An aspartate in an exposed loop, with more acidic residues close by, marks a site on large ribosomal subunit protein bL9 from Halothermothrix orenii. This protein is the target, and the binder is a 123-residue nanobody, numbered sequentially along its chain rather than by an antibody convention. Every structure and outcome described here is a computed prediction, and none has been tested experimentally.

Target sequence: MKVILKKDVKKLGKKGDVVSVSDGYARNYLIPRGLAEEATRGNITQLKEKEKIKEKKHQQKIEEARDMASKLEKEKFVIKVKSGENGRLFGSVTTKDIAETVKKAGYKIDKRKIDLDDNIKALGTYRVPVKIFEDVVATLKIQVVEA

Starting nanobody: EVQLVESGGGVVQPGGSLRLSCAASGFTFSSAYLYWYRQAAGIERELIASIIRSGSTYYVDSVKGRFTISRDNSENTMYLQMNSLRAEDTGLYYCTAVVFPPSTSPGPPKKYWGQGTLVTVSS

Structure prediction before any mutation:
């Protein structure tokens, strides 16, 4: 009997897998416990449609990420800070500061996905990658200037 | 010369495990974003996992909870631990590096591909 797993089952498969099992195992254990459902033509069709919707949503996320990356790369993000002699900062510019500046410009990025070599300790122009989604990366142009 | 050399592929039964390695040379490994792609017969390469310099990871849903990507910057090596392997995991697995210049330097990132290592999951 073929069943669709509704949960991960050790040594049998993962949620969503279609597996062949004995009729007794399916009817007396898996199905009554909500671990599986019978793999009818209708249930298999529903599974395939669900997978198609998930793939479409995934492609939409990639397209949105690429659009966002393109917009981010066209902007210049200015951070105004106090500096001392020779353009050295009294503190530093962190990924949190970058994320806040980008947010003020209307974009939401995850500060944990901002890849900053070291906190910025001097005035200047910096190119800082941020991972948007999957392999979509935007390189931010950060200008650190004296306030 | 940039080199990415995958190893650890082979034949394994469903439910089994494999650990892939990607040995890198010719670039600053610690500054690279690292990726595993998979290509099944007749299908385009698909991203399956990534790890950026900070250690932040991403997995596609089909491998989440089963695969673990990691990096060892002291050995210039990336790994993919693959557990609970399924027939649909069969394919050629590629290591990829995207190397970013220093934040103060101009220029685009450079992307490099390995040759691939074959994983076959069959009973």
């Amino acid at each position: 009997m073929k069943v669709i797993l509704k949960k991960d089952v050790k040594k049998l498969g993962k949620k969503g897998d279609v597996v062949s099992v004995s009729d007794g195992y399916a009817r007396n254990y898996l199905i009554p416990r909500g671990l599986a459902e019978e793999a009818t033509r209708g249930n298999i069709t529903q599974l395939k449609e669900k997978e198609k919707i998930k793939e479409k949503k995934h492609q939409q996320k990639i397209e949105e990420a690429r659009d966002m990356a393109s917009k981010l790369e066209k902007e210049k993000f200015v951070i105004k800070v106090k500096s001392g002699e020779n353009g050295r900062l009294f503190g530093s510019v962190t990924t949190k500061d970058i994320a806040e500046t980008v947010k003020k410009a209307g974009y939401k990025i995850d500060k944990r996905k901002i890849d900053l070599d070291d906190n910025i300790k001097a005035l200047g122009t910096y190119r800082v990658p941020v991972k948007i989604f999957e392999d979509v990366v935007a390189t931010l142009k950060i200008q650190v200037v004296e306030a | 010369e940039v080199q990415l050399v995958e190893s650890g592929g082979g034949v394994v039964q469903p439910g089994g495990s494999l650990r892939l390695s990607c040995a890198a040379s010719g670039f600053t490994f610690s500054s690279a974003y690292l990726y595993w792609y998979r290509q099944a017969a007749g299908i385009e390469r698909e991203l399956i996992a990534s790890i950026i310099r900070s250690g932040s990871t991403y997995y596609v849903d089909s491998v989440k909870g089963r695969f673990t990507i990691s990096r060892d910057n002291s050995e210039n090596t990336m790994y993919l631990q693959m557990n609970s392997l399924r027939a649909e995991d069969t394919g050629l697995y590629y290591c990829t590096a995207v190397v970013f210049p220093p934040s103060t330097s101009p220029g685009p990132p450079k992307k490099y591909w390995g040759q691939g290592t074959l994983v076959t999951v069959s009973s």

The aspartate is target Asp115. In the starting design, binder Tyr33 hydrogen-bonds to it, and binder Arg53 forms salt bridges with it and with nearby Asp117. The binder's Tyr35, Tyr37, Leu47 and Tyr58 meet another acidic target loop at Glu134 and Asp135. CDR3, the nanobody's third binding loop, lies along the target strand that carries Tyr126, Arg127 and Pro129. Each trial makes one swap in the current lead, the best-scoring binder up to that point.

The first trial makes the swap Tyr33Trp in CDR1, and the variant scores above the starting design. Tyrosine hydrogen-bonds to target Asp115 and rests against that residue and Val137. Tryptophan keeps all of this and also reaches target Pro129, Val130 and Lys131. The likely advantage is that its larger ring system covers more of the strand while still offering a hydrogen-bond donor to the aspartate. This variant becomes the current lead.

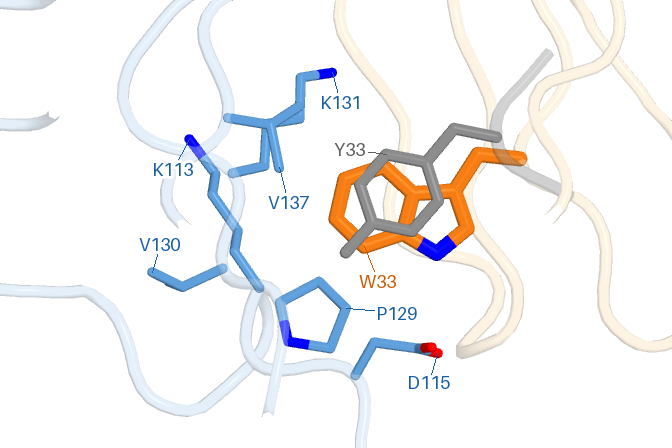
Tyr33Trp, with the old side chain in gray, the new one in orange, and target Lys113, Asp115, Pro129, Val130, Lys131 and Val137 in blue. Here and below, any dashes link polar atoms that lie close in one sampled model; the text goes by what most predictions agree on, which may be fewer bonds.

Next, Ile52Tyr in CDR2 scores far below the current lead. Isoleucine lies against target Lys113, whereas with tyrosine the nanobody can no longer be placed reliably on the target. A long, rigid aromatic side chain may not fit where the compact isoleucine sits, but there are no dependable new contacts to confirm this.

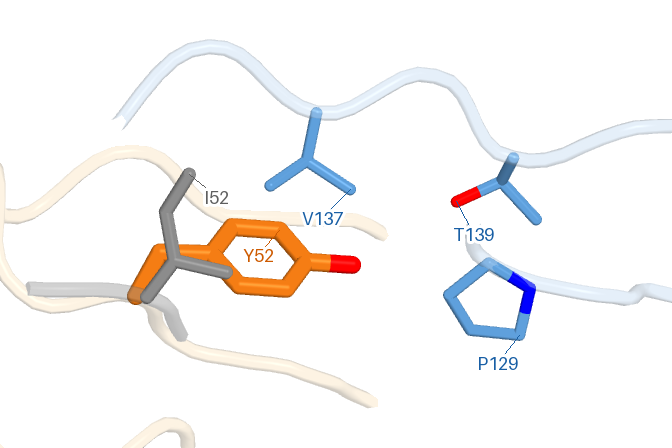
Ile52Tyr, with the earlier binder overlaid on the new pose, near target Pro129, Val137 and Thr139.

Arg53Lys, also in CDR2, scores about level with the current lead. Lysine preserves the salt bridges to target Asp115 and Asp117, though it gives up arginine's packing against Asp117. Elsewhere, the binder's framework gains polar contacts with target Lys14 and Asp17, while binder Trp33 loses touch with target Pro129 and Val130. Either long, positive side chain appears to suit the acidic loop, and Arg53 stays.

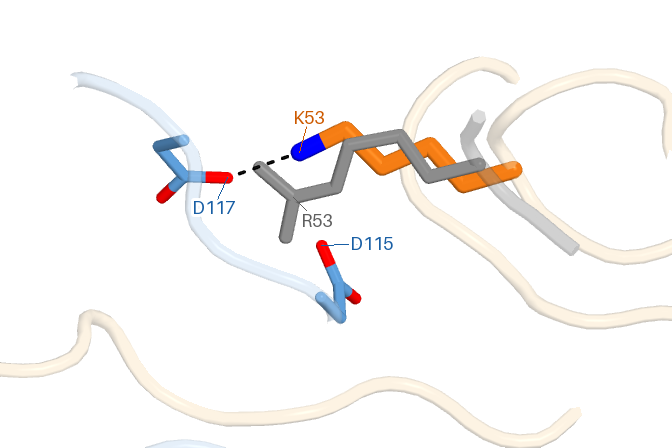
Arg53Lys beside target Asp115 and Asp117.

With Ser103Arg in CDR3, the design scores far below the current lead. Serine sits against target Tyr126, and its backbone hydrogen-bonds to the backbone of target Arg127. Arginine keeps the backbone bond and engages the target's acidic loop, forming a salt bridge with Asp117, a hydrogen bond to the Asp115 backbone and a contact with Leu116. However, neither it nor binder Thr104 now touches Tyr126. That loss may outweigh the gains, a reminder that an added salt bridge need not improve a design.

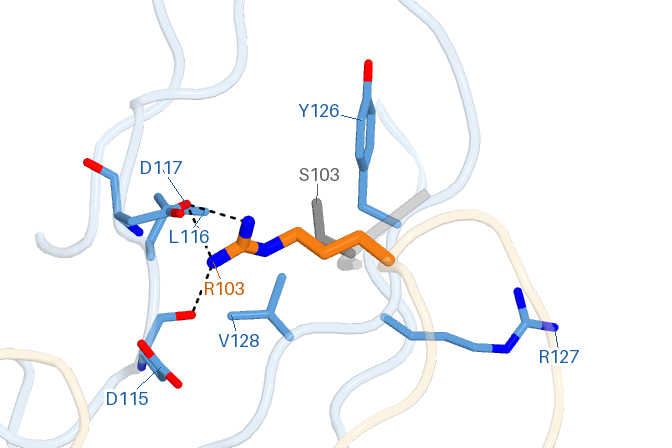
Ser103Arg among target Asp115, Leu116, Asp117, Tyr126, Arg127 and Val128.

The swap Arg53Thr scores far below the current lead. Arginine pairs with target Asp115 and Asp117, and its replacement by a short, neutral side chain leaves the complex without a trustworthy predicted arrangement. Since lysine is tolerated here, this lead seems to depend on a positive charge facing those aspartates.

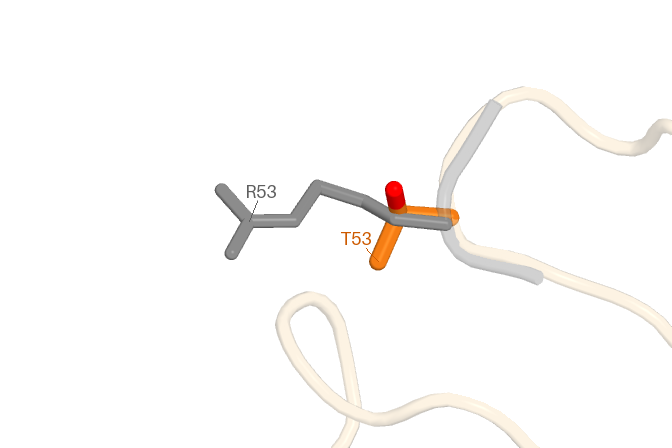
Arg53Thr, with the earlier binder overlaid on the new pose and no target residue near enough to draw.

Ser103Pro leaves the score essentially unchanged. Like serine, proline touches target Tyr126 and keeps the backbone hydrogen bond with target Arg127. Proline has no backbone amide hydrogen to donate, so the binder presumably supplies its carbonyl oxygen to that bond. The similar contacts fit the similar result, and the swap is not adopted.

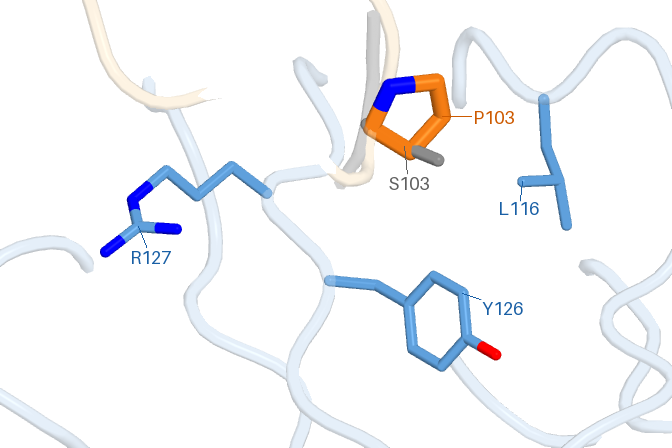
Ser103Pro with target Leu116, Tyr126 and Arg127.

At the same position, Ser103Met scores above the current lead. Methionine retains serine's contact with target Tyr126 and the backbone bond to Arg127, and it extends to target Leu116 and Ile120. Binder Arg53 also settles against target Asp115. Taken together, the swaps at 103 suggest that a flexible, nonpolar side chain helps by filling this hydrophobic patch without abandoning Tyr126. Met103 joins Trp33 in the current lead.

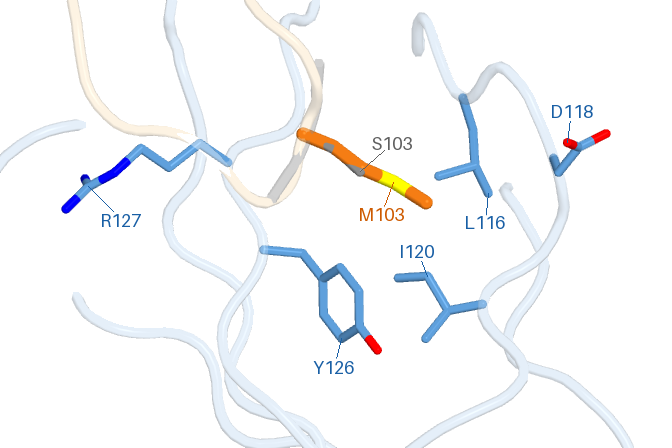
Ser103Met with target Leu116, Asp118, Ile120, Tyr126 and Arg127.

Further along CDR3, Ser105Arg scores below the current lead. Serine only grazes target Arg127, and arginine does no more. The new contacts arise in the framework, where binder Arg86 pairs with target Asp8 and binder Glu88 with target Lys14. They do not explain the decline, although a positive charge placed near Arg127 could be unfavorable.

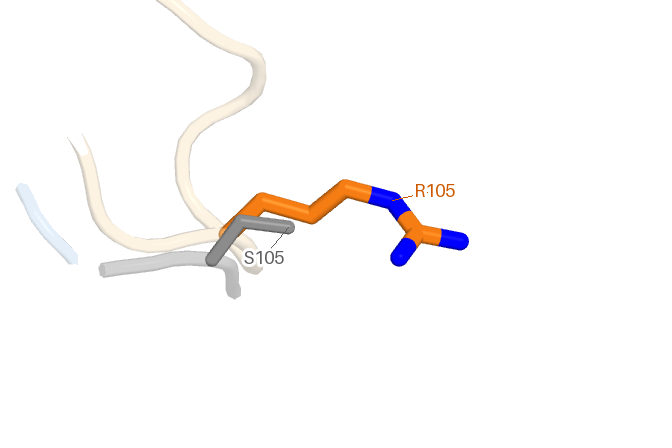
Ser105Arg, with no target residue close enough to be shown.

Tyr58Leu in CDR2 gives a design that scores far below the current lead. Tyrosine both lies against target Glu134 and hydrogen-bonds to it, while the leucine variant finds no convincing position on the target. Leucine removes the flat ring and the polar hydroxyl together, so this trial alone cannot say which matters more.

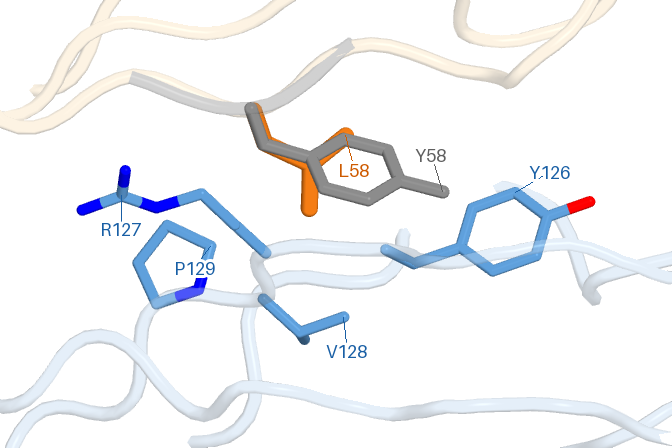
Tyr58Leu, with the earlier binder overlaid on the new pose, near target Tyr126, Arg127, Val128 and Pro129.

Ser54Gln in CDR2 scores on a par with the current lead. Serine has only a marginal contact with target Arg112. The longer glutamine reaches target Asp115 and hydrogen-bonds to it, but binder Arg53 stops packing against Asp115 and Asp117. The gain and the loss may cancel, and serine is retained.

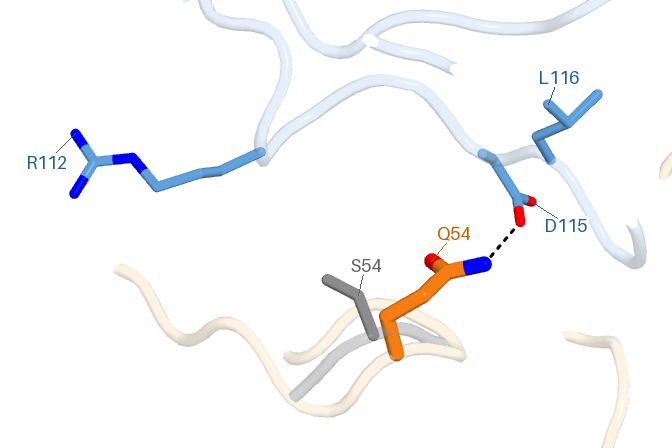
Ser54Gln near target Arg112, Asp115 and Leu116.

The Arg53Asp variant scores far below the current lead. Where arginine forms salt bridges and packs against target Asp115 and Asp117, aspartate yields no reliable model of the complex. Charge reversal is the probable cause, since it removes an attraction and sets a carboxylate opposite an already acidic loop.

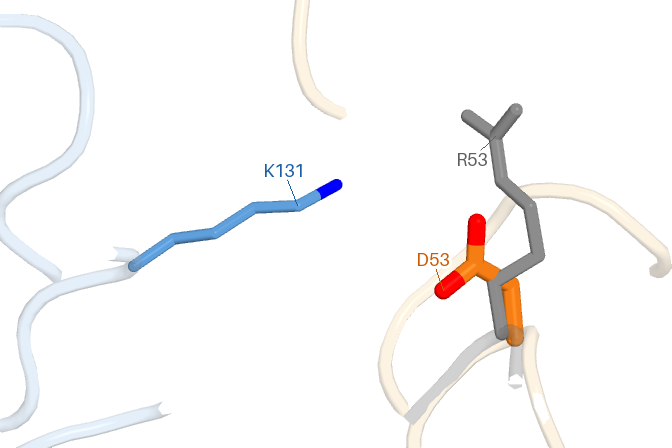
Arg53Asp, with the earlier binder overlaid on the new pose, near target Lys131.

In CDR1, Ser31Lys scores above the current lead. Serine scarcely reaches target Asp115, whereas lysine is long enough to form a salt bridge with target Asp117. Binder Arg53 keeps its own salt bridges, so a nearly idle position now appears to reinforce the charge pairing with this loop. Lys31 is carried forward with Trp33 and Met103.

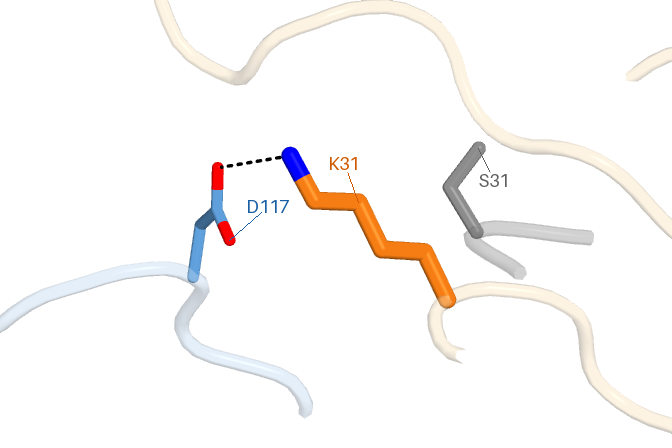
Ser31Lys beside target Asp117.

Made in this new lead, Arg53Tyr scores far below it. Arginine's salt bridges with target Asp115 and Asp117 are unavailable to a neutral tyrosine, and the placement of the nanobody becomes uncertain. Even with binder Lys31 present, losing the charge while adding a bulky ring seems to be more than the site can accommodate.

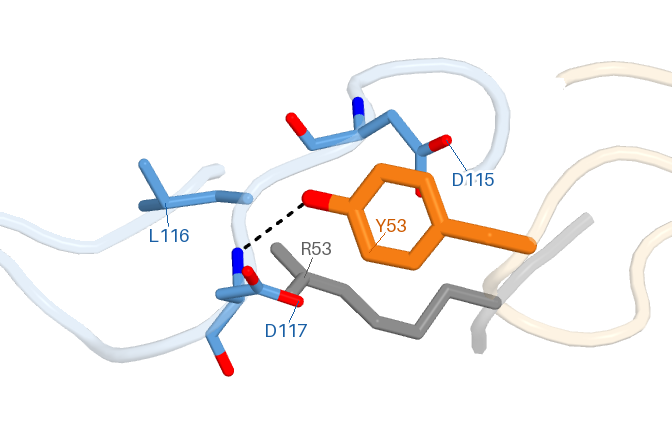
Arg53Tyr with target Asp115, Leu116 and Asp117.

Arg53Thr is then tried again, and this time it scores only slightly below the current lead. Threonine loses the salt bridges but touches target Asp115 and hydrogen-bonds to it, while binder Ile52 gains contact with target Lys113. Since the earlier threonine trial, the lead has acquired both Met103 and Lys31. Lys31 plausibly softens the loss by supplying a positive charge at Asp117, although the comparison does not separate its effect from that of Met103. The cost of a swap thus depends on the rest of the binder. Arg53 remains in place.

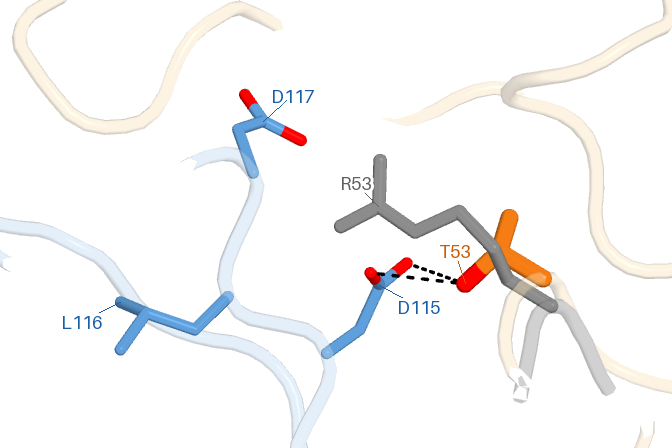
Arg53Thr with target Asp115, Leu116 and Asp117.

Ser54Ala makes little difference to the score. Serine's faint contact with target Arg112 disappears, and alanine has no consistent partner. Packing appears elsewhere, between binder Lys31 and target Asp117, binder Ile52 and target Lys131, and binder Ser56 and target Lys113. With glutamine and alanine both tolerated, position 54 seems to contribute little, and the lead keeps its serine.

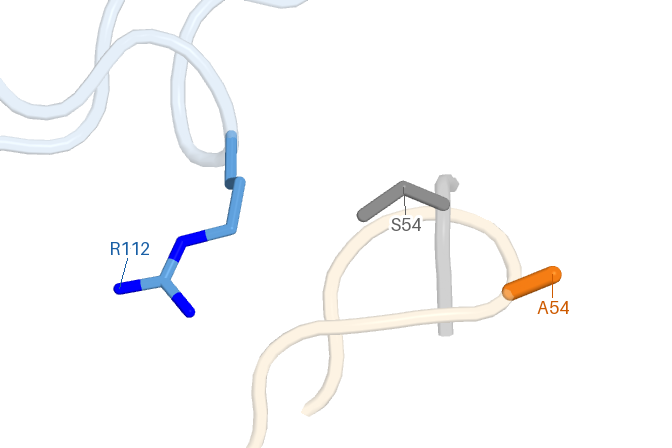
Ser54Ala near target Arg112.

With Tyr58His, the design scores about the same as the current lead. Histidine still lies against target Glu134 but lacks tyrosine's hydrogen bond to it. Binder Ile52 and Asp61 gain packing against target Lys113 and Lys54, respectively. Set beside the leucine result, this suggests that a flat, somewhat polar ring matters more here than that particular hydrogen bond. Tyr58 is kept.

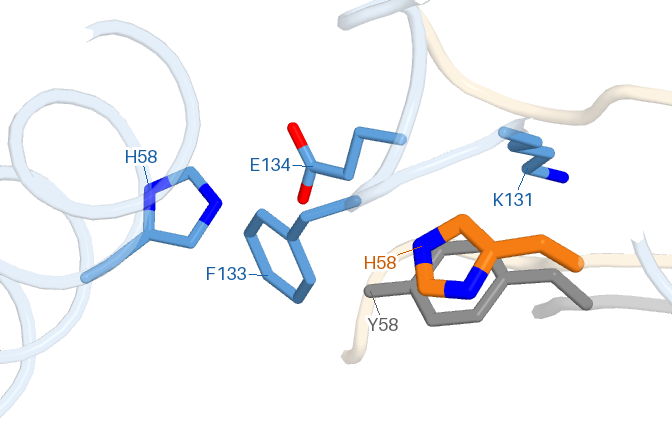
Binder swap Tyr58His with the target's own His58, Lys131, Phe133 and Glu134.

Back in CDR1, Trp33Lys scores far below the current lead. Tryptophan hydrogen-bonds to target Asp115 and spreads across Pro129, Val130, Lys131 and Val137, but with lysine the prediction settles on no credible complex. Although lysine could in principle pair with the aspartate, its narrow chain probably cannot replace the broad ring, and its charge would lie near target Lys131.

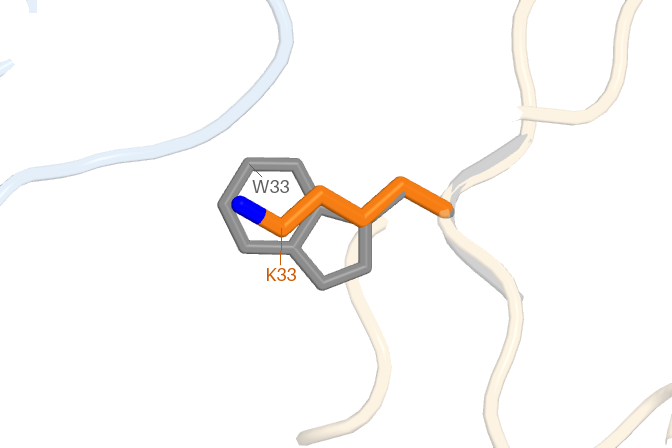
Trp33Lys, with the earlier binder overlaid on the new pose and no target residue within drawing range.

The best design overall combines Tyr33Trp, Ser103Met and Ser31Lys. It scores far above the starting nanobody, and its interface is predicted with moderate confidence.

Final nanobody: EVQLVESGGGVVQPGGSLRLSCAASGFTFSKAWLYWYRQAAGIERELIASIIRSGSTYYVDSVKGRFTISRDNSENTMYLQMNSLRAEDTGLYYCTAVVFPPMTSPGPPKKYWGQGTLVTVSS

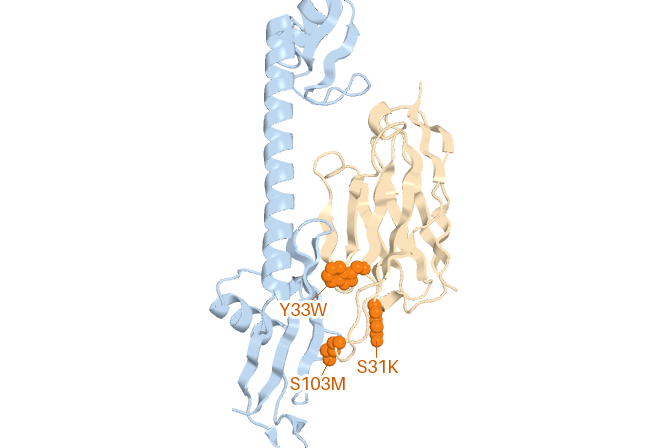
The whole final complex, with the target in pale blue, the binder in pale orange and the side chains that differ from the start as orange spheres.

Against this target, the predictions favor a binder that combines positive charge at the Asp115 loop with close packing on the neighboring strands. The charge comes from lysine at binder position 31 and arginine or lysine at 53. Position 33 does best with tryptophan, which links target Asp115 to the surface around Pro129 and Val137. Position 103 does best with methionine, which reaches target Ile120 while preserving the contact with Tyr126 and the backbone bond to Arg127. At position 58, a tyrosine or histidine ring suits target Glu134, whereas position 54 accepts serine, alanine or glutamine. Binder Tyr35, Tyr37, Leu47, Ser50, Asp61, Phe100 and Thr104 also contact the target, although no swap tests their importance.

The predictions disfavor aspartate or tyrosine at binder position 53, and threonine there is costly in one lead and a slight setback in another. They also argue against tyrosine at 52 and leucine at 58. Positive charge is no general remedy, as lysine at 33 and arginine at 103 or 105 show. It appears to help where it can reach the target's aspartates without sacrificing packing that the binder already has.